Scientist: The target is a bacterial YdhG-like domain-containing protein: MRTIETYGQFHEILIDATPPVQDLAFELRTLIQEVYPDVVEVPWPRQRITGFGIGPKKMSEHFCYIAVHRHHINLGFNHGGCLDDPTGLLGGEGKKFRHIKLATPDDIDHGALRQLLEIALYERRAALS

The starting minibinder is: RSEFANIRLSGDPDEWTDDDTSIAVMILFILVDEEGVEDLENASLAEWVRAVERFLRRARREQ

Structure prediction before any mutation:
């Protein structure tokens, strides 16, 4: 994983989050790295967001992001409207951005999330080729 | 364009629903990457909220 720390480090996005939400953020970040070991991460600590992509561009190269709230996380998908969602995980009504709400590590279905992250990665690789 | 024209977000981000957050993040990324508003790359929360409000006002006007 390549982290671009121009605006700060990943852990800084967690400053106002409860301990369960902090643990959840680290688990999601680890899962994303397992799906794509060469993923580019760009933390934006002041917005409490970290984005993940084939490259650093937030619209064309990112495929997901973690947005941190005090008591939950939104796992966002920048191109979620274009994704196959075989287990029905994605929420939201936007044409492009979709998300999953997660509050504790127990909310993570690792198999289903891994599959969706792989679908999102391959969608972005195809769009950029 | 109607996608943004009917959207209203609270000026208090603690009141944002999950859908509101998704919209606000998307607008931030559009402003930075597509419109070149690089000052927002390290925006405070208040600056982000104001930028979103301005973007949505513009979208309603263009409808």
């Amino acid at each position: 994983m390549r982290t671009i720390e121009t605006y700060g480090q990943f852990h800084e996005i967690l400053i106002d989050a409860t301990p369960p939400v902090q643990d959840l953020a680290f688990e999601l970040r680890t899962l994303i790295q397992e799906v794509y070991p060469d993923v580019v991460e760009v933390p934006w600590p002041r917005q409490r967001i970290t984005g993940f992509g084939i490259g650093p561009k937030k619209m064309s190269e990112h495929f997901c992001y973690i947005a941190v709230h005090r008591h939950h996380i939104n796992l966002g998908f920048n191109h979620g409207g274009c994704l196959d969602d075989p287990t029905g995980l994605l929420g939201g009504e936007g044409k492009k951005f979709r998300h999953i709400k997660l509050a504790t590590p127990d909310d993570i279905d690792h198999g289903a999330l891994r599959q969706l992250l792989e679908i999102a990665l391959y969608e972005r690789r195809a769009a950029l080729s | 364009r109607s996608e943004f024209a009917n959207i209203r977000l609270s000026g208090d981000p603690d009141e944002w629903t999950d859908d509101d957050t998704s919209i606000a993040v998307m607008i931030l990324f559009i402003l930075v990457d597509e419109e070149g508003v690089e000052d927002l790359e390290n925006a405070s929360l208040a600056e982000w909220v104001r930028a979103v409000e301005r973007f949505l006002r513009r979208a309603r006007r263009e409808q």

Where do they meet?

Colleague: The binder's first helix lies across target strands bearing Trp44, Ile49, Tyr65 and Asn74, and reaches the loops holding Met59 and Phe97. Its other helices meet target Tyr7, Arg46 and Gln47. All structures and binding effects here are predictions rather than measurements.

Scientist: Is the T21Q, M26Q variant expected to keep, gain or lose binding?

Colleague: Likely to lose a great deal. In helix 1, Thr21 rests against target His69 and Met26 against target Phe97. With two polar glutamines, no reliable pose emerges, and their effects can't be separated here.

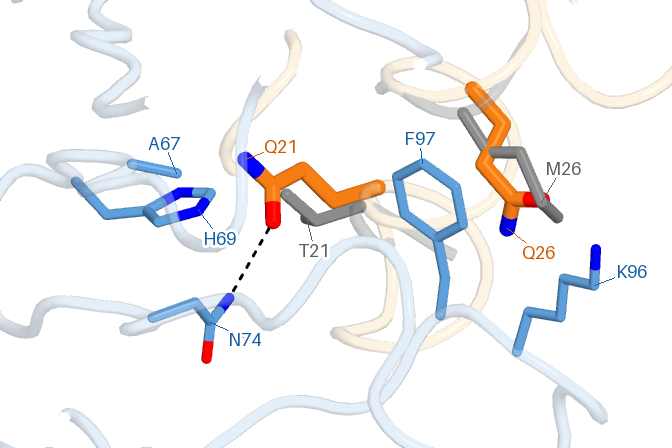
T21Q and M26Q near target His69 and Phe97, with old side chains gray, new ones orange and target residues blue. The close-ups each come from a single predicted structure, whose polar contacts are dashed; the discussion ignores those that don't recur across predictions.

Scientist: Is T21V with V25I deleterious to binding?

Colleague: Yes, it is predicted to be. Both helix 1 positions keep their target partners, His69 for 21, and Ile49 and Tyr65 for 25. Elsewhere contacts come and go, with binder Asp18 leaving target His99, but no clear cause stands out.

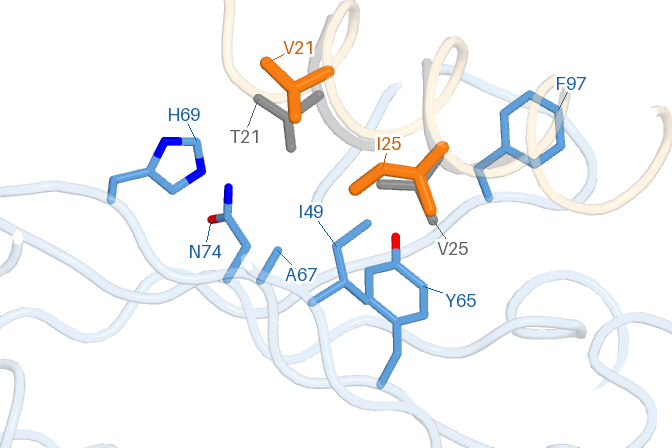
T21V and V25I near target Ile49, Tyr65 and His69.

Scientist: Is L28E bad news for binding?

Colleague: Yes, modelled binding suffers badly, with no dependable pose. Leu28, in helix 1, lies against target Trp44 and Gln47, and a carboxylate probably pays heavily to shed water beside that aromatic ring.

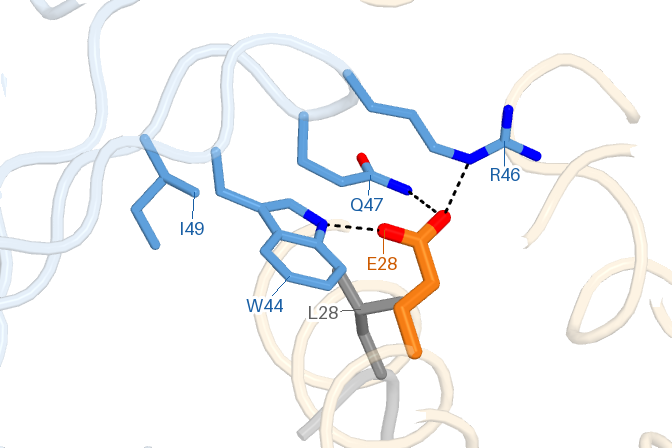
L28E beside target Trp44 and Gln47.

Scientist: Tell me whether D18E with S44E affects binding.

Colleague: It seems to: predicted binding weakens sharply, and the pose becomes uncertain. Asp18, in helix 1, hydrogen-bonds to target His72 and Asn74 and forms a salt bridge with Lys101, while binder loop residue Ser44 only grazes the target. Glutamate may be too long for that network, though either edit could be responsible.

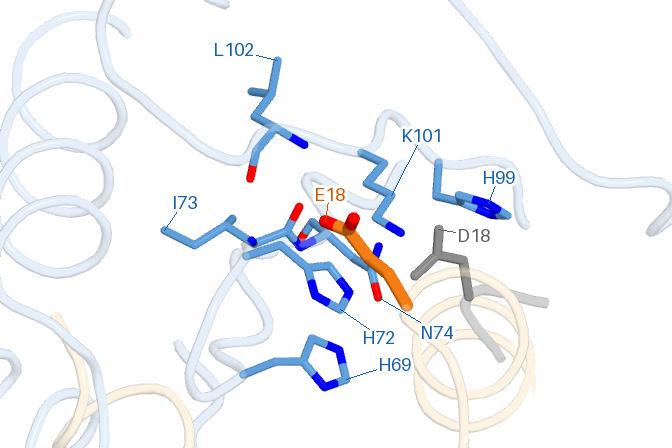
D18E laid onto the earlier pose, near target His72, Asn74 and Lys101.

Scientist: Would E41L with S44T make a stronger or weaker binder?

Colleague: Weaker, as modelled. Glu41, in helix 2, hydrogen-bonds to target Tyr7. Leucine touches target Tyr7, Trp44 and Lys58 but cannot make that bond, and Thr44 stays peripheral in the binder's loop. Binder Leu28 and Val32 also lose target Trp44, which may contribute.

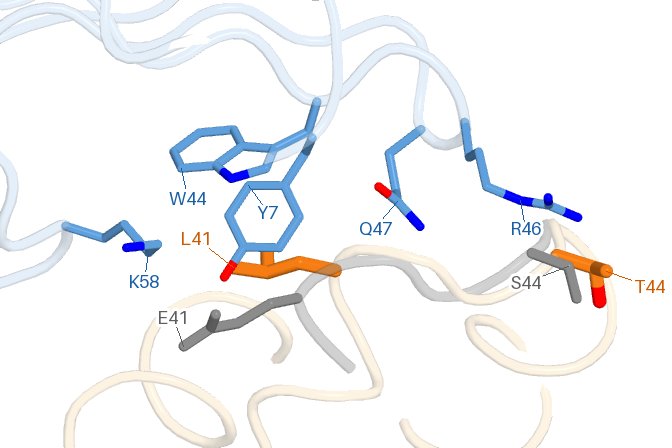
E41L and S44T near target Tyr7, Trp44 and Arg46.

Scientist: Should M26F with L40N keep, gain or lose binding?

Colleague: Likely to lose it. Binder Phe26 keeps target Phe97 and adds Met59, while Asn40, in helix 2, gives up leucine's faint touch on target Gln47. The binder also lets go of target Tyr7, perhaps outweighing the added packing.

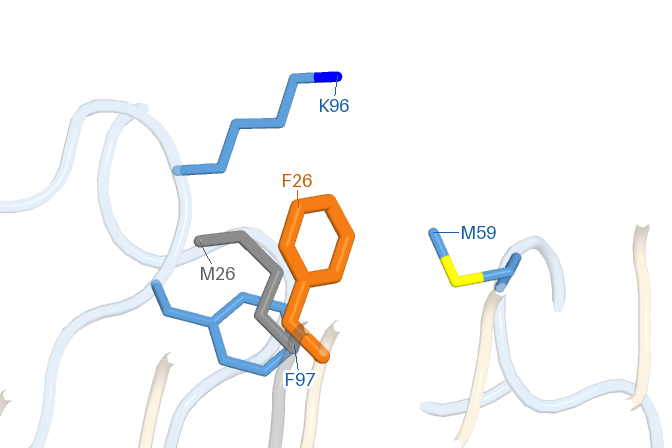
M26F beside target Met59 and Phe97.

Scientist: Is F29I deleterious?

Colleague: Yes, by prediction. Phe29, in helix 1, nestles among target Trp44, Lys58, Met59, Tyr65 and Phe97. Isoleucine misses Tyr65, and probably fills this largely aromatic hollow less well than a ring.

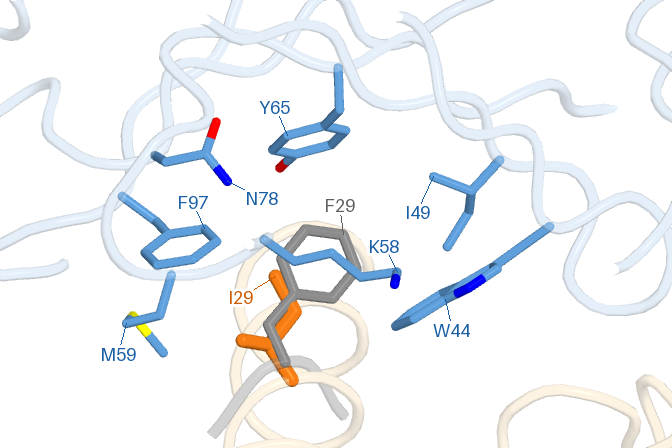
F29I among target Trp44, Met59, Tyr65 and Phe97.

Scientist: Is M26Q alone bad news?

Colleague: Yes, computed binding suffers greatly. Glutamine still reaches target Phe97, but the binder shifts and loses target Tyr7. Phe97 seems to prefer methionine's nonpolar chain to an amide, so this edit could suffice to explain the first variant.

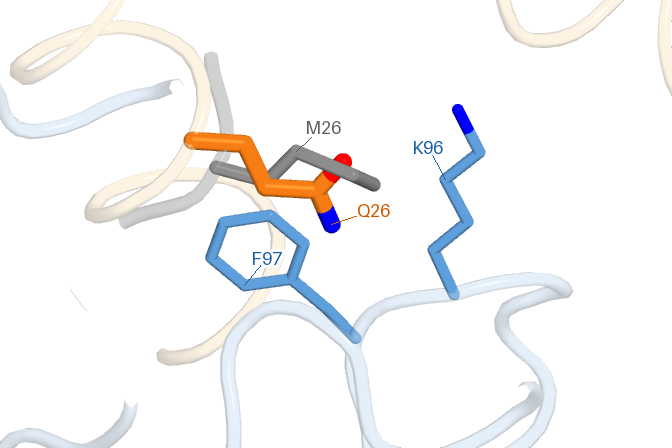
M26Q beside target Lys96 and Phe97.

Scientist: Tell me whether W48F affects binding.

Colleague: It seems to: modelled binding weakens. Trp48, in helix 3, spans target Gln47 and Ile49, whereas the smaller phenylalanine reaches only Gln47, presumably covering less hydrophobic surface.

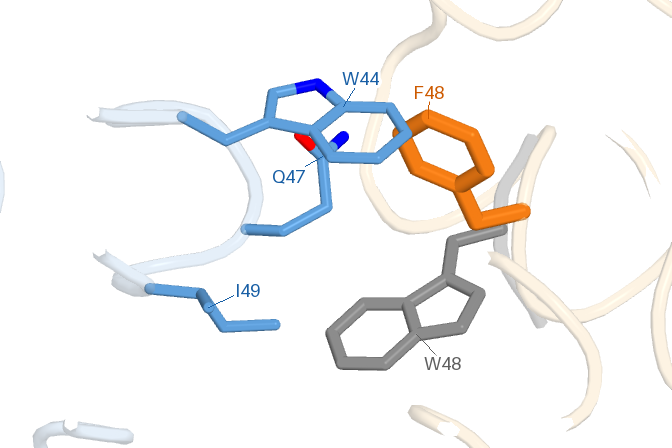
W48F near target Gln47 and Ile49.

Scientist: With D19L and E41Y, would you call the binder stronger or weaker?

Colleague: Far weaker in the prediction, with no trustworthy pose. Asp19, in helix 1, only skims target Gly92, Glu93 and His99. Replacing binder Glu41 may again disrupt the bond to target Tyr7, but the cause is unresolved. The starting sequence remains the best design so far.

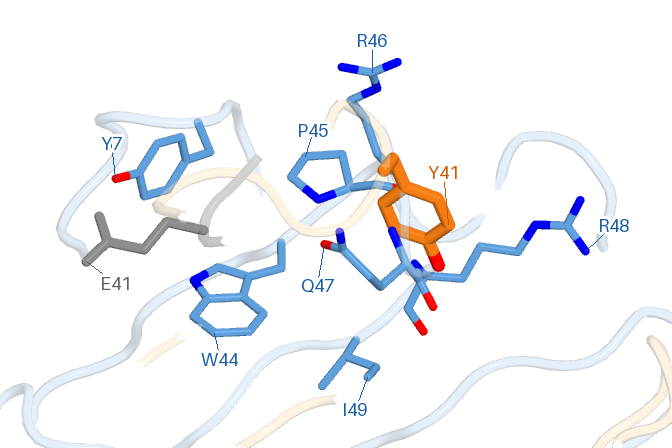
E41Y laid onto the earlier pose, near target Tyr7 and Trp44.

Scientist: Is E3A with V25I expected to keep, gain or lose binding?

Colleague: Likely to gain, and both edits carry forward. Binder loop residue Glu3 brushes target Gly94 and Lys95; alanine makes no lasting contact. Ile25 offers target Ile49 and Tyr65 one more carbon than valine, possibly fitting more snugly, and binder Asp14 gains a salt bridge to target Arg48. Yet V25I loses alongside T21V, so it can't take sole credit.

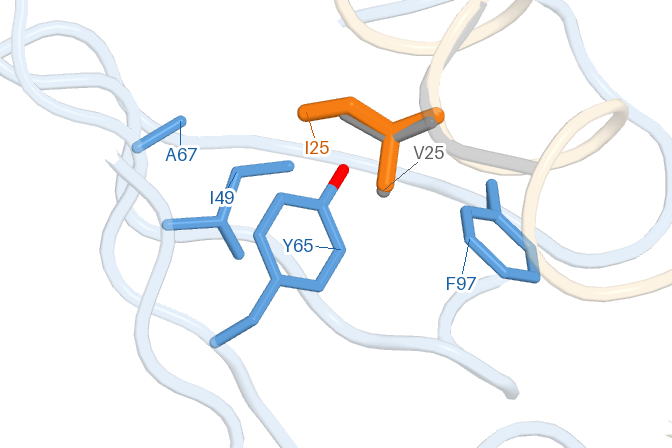
V25I against target Ile49 and Tyr65.

Scientist: Is I25W with S44W deleterious?

Colleague: Yes, severely so in the model, which cannot place the binder reliably. Tryptophan may overfill Ile25's space against target Ile49 and Tyr65, although enlarging binder Ser44 near target Arg46 could also hurt.

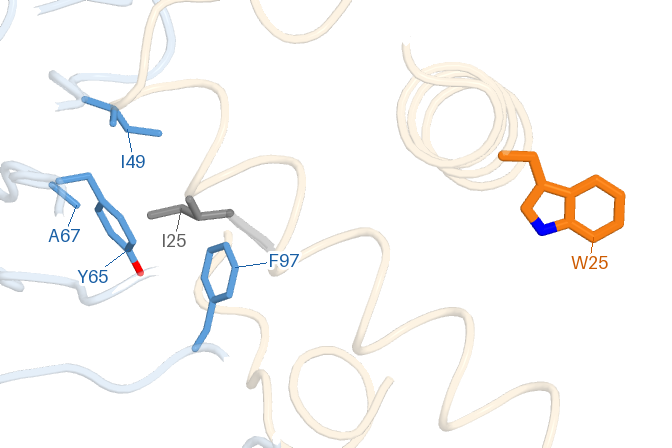
I25W laid onto the earlier pose, near target Ile49 and Tyr65.

Scientist: Is V32W bad news?

Colleague: Yes, expected binding drops steeply, leaving no convincing pose. Val32, in helix 1, touches target Trp44 in the starting design but has no stable contact in the best design so far. Even so, there may be no room for an indole.

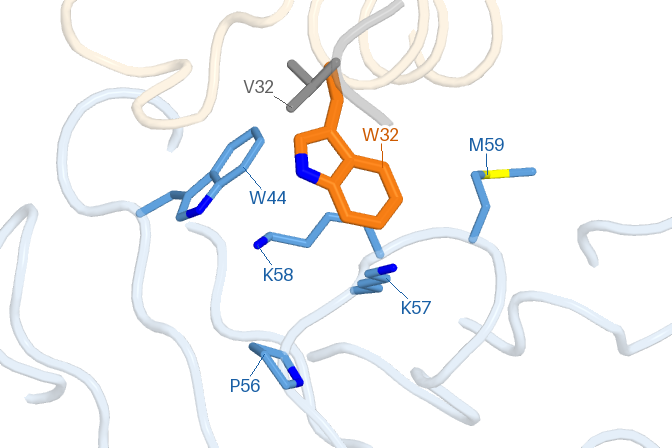
V32W laid onto the earlier pose, near target Trp44 and Lys58.

Scientist: Tell me whether D33E affects binding.

Colleague: It seems to: predicted binding improves, and the edit is kept. Asp33, in helix 1, hydrogen-bonds to the backbone of target Lys58 and Met59. Glutamate retains those bonds and adds others to the backbone and side chain of target Ser60. Its extra methylene apparently reaches further along the loop, though binder Ile30 and Glu34 lose their packing against Met59.

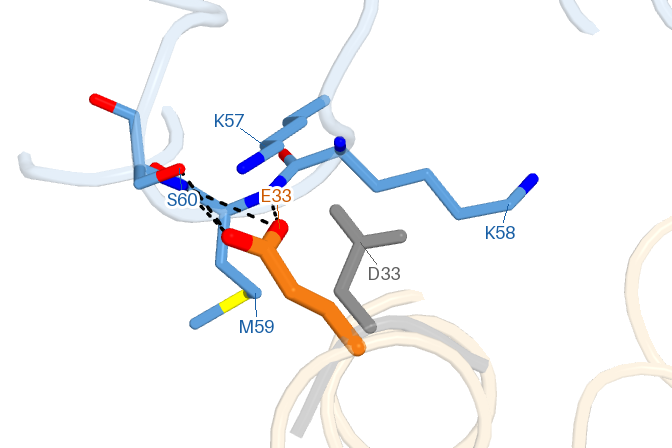
D33E beside target Lys58, Met59 and Ser60.

Scientist: Would A3E with V49A give a stronger or weaker binder?

Colleague: Stronger, as computed, so this becomes the best design so far. A3E restores the original glutamate, and V49A trims helix 3. Neither position holds the target before or after. Binder Leu40 gains a backbone hydrogen bond to target Gln47, but the edited residues' contacts don't explain the gain.

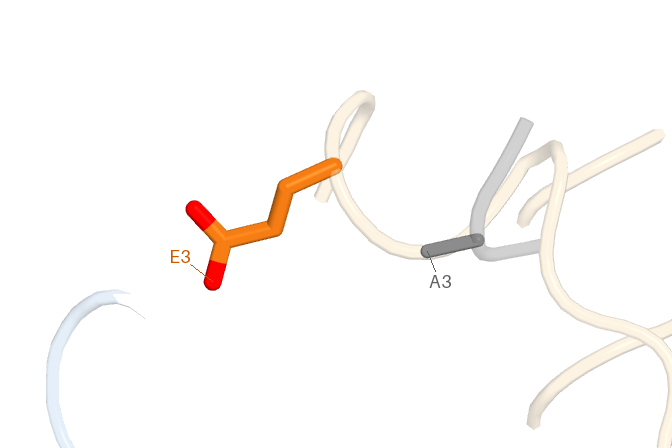
A3E, with the old binder laid onto the new pose and no target residue close enough to draw.

Scientist: Should I25W with W48T keep, gain or lose binding?

Colleague: Likely to lose heavily. Binder Trp25 keeps target Ile49 and Tyr65, adds Ala67 and hydrogen-bonds to Gln47. At binder position 48, a hydrogen bond replaces packing against Gln47. However, binder Asp18 and Thr21 lose packing against target histidines, suggesting that extra bulk displaces the helix, though neither edit is isolated.

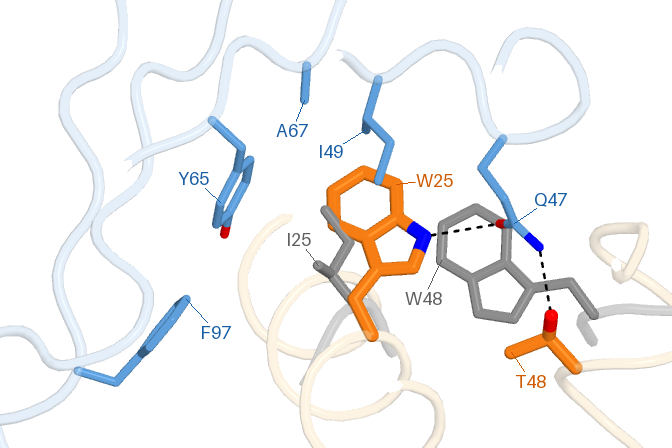
I25W and W48T near target Gln47, Ile49 and Tyr65.

Scientist: Is I30Y with E33M deleterious?

Colleague: Yes, the predicted loss is large, with no settled pose. Methionine cannot reproduce Glu33's hydrogen bonds to the target loop, a plausible cause. Tyrosine also adds bulk in helix 1, where Ile30 just brushes target Met59.

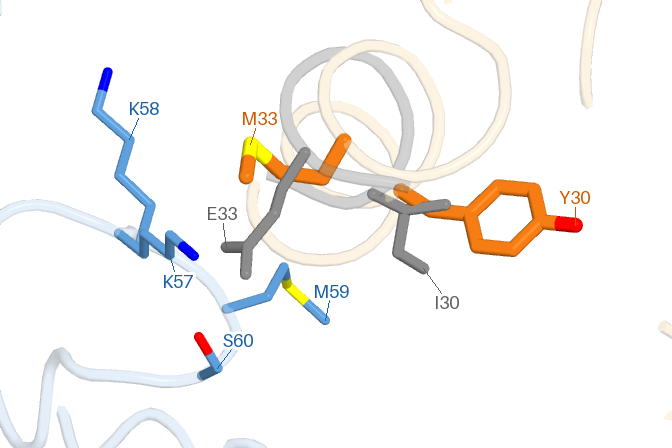
I30Y and E33M near target Lys58, Met59 and Ser60.

Scientist: Is L28W with F29E bad news?

Colleague: Yes, modelled binding suffers severely. Binder Trp28 keeps target Trp44 but trades Gln47 for Lys58. Binder Glu29 retains only target Met59, losing Trp44, Lys58 and Phe97. A charge probably suits that hollow poorly, although both edits may contribute.

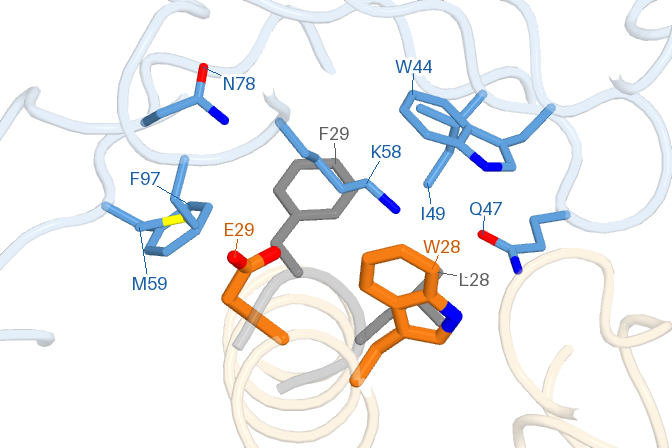
L28W and F29E near target Trp44, Met59 and Phe97.

Scientist: Which design is best overall?

Colleague: The one carrying V25I, D33E and V49A, predicted to bind far better than the start, with a confidently modelled interface: RSEFANIRLSGDPDEWTDDDTSIAIMILFILVEEEGVEDLENASLAEWARAVERFLRRARREQ

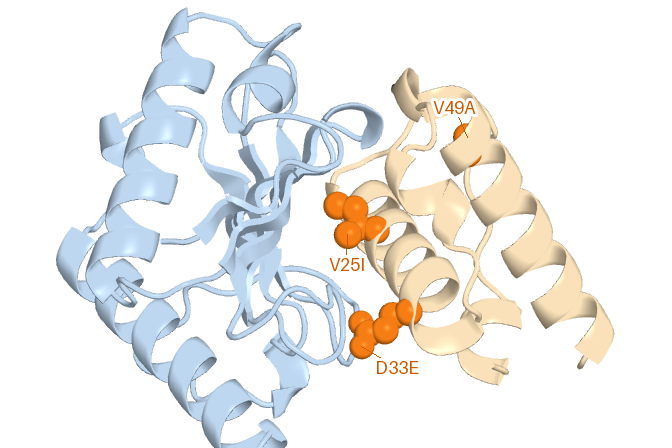
The final complex, with the target pale blue, the binder pale orange and the side chains changed by V25I, D33E and V49A as orange spheres.

Scientist: What does this target want from a binder?

Colleague: The predictions favor a nonpolar helix face: Ile25 against target Ile49 and Tyr65, Met26 against target Phe97, Leu28 and a compact Val32 against target Trp44, and aromatic Phe29 among target Trp44, Met59 and Phe97. Binder Trp48 supports this by covering target Gln47.

Around that face, they favor carboxylates of suitable length as hydrogen-bond partners: Asp18 for target His72 and Asn74, Glu33 for the target loop from Lys58 to Ser60, and Glu41 for target Tyr7. They argue against glutamine at binder position 26, negative charge at 28 and tryptophan at 32. Tryptophan at 25 and charge at 29 also look unfavorable, though that evidence, like the evidence for 18 and 41, comes only from paired edits.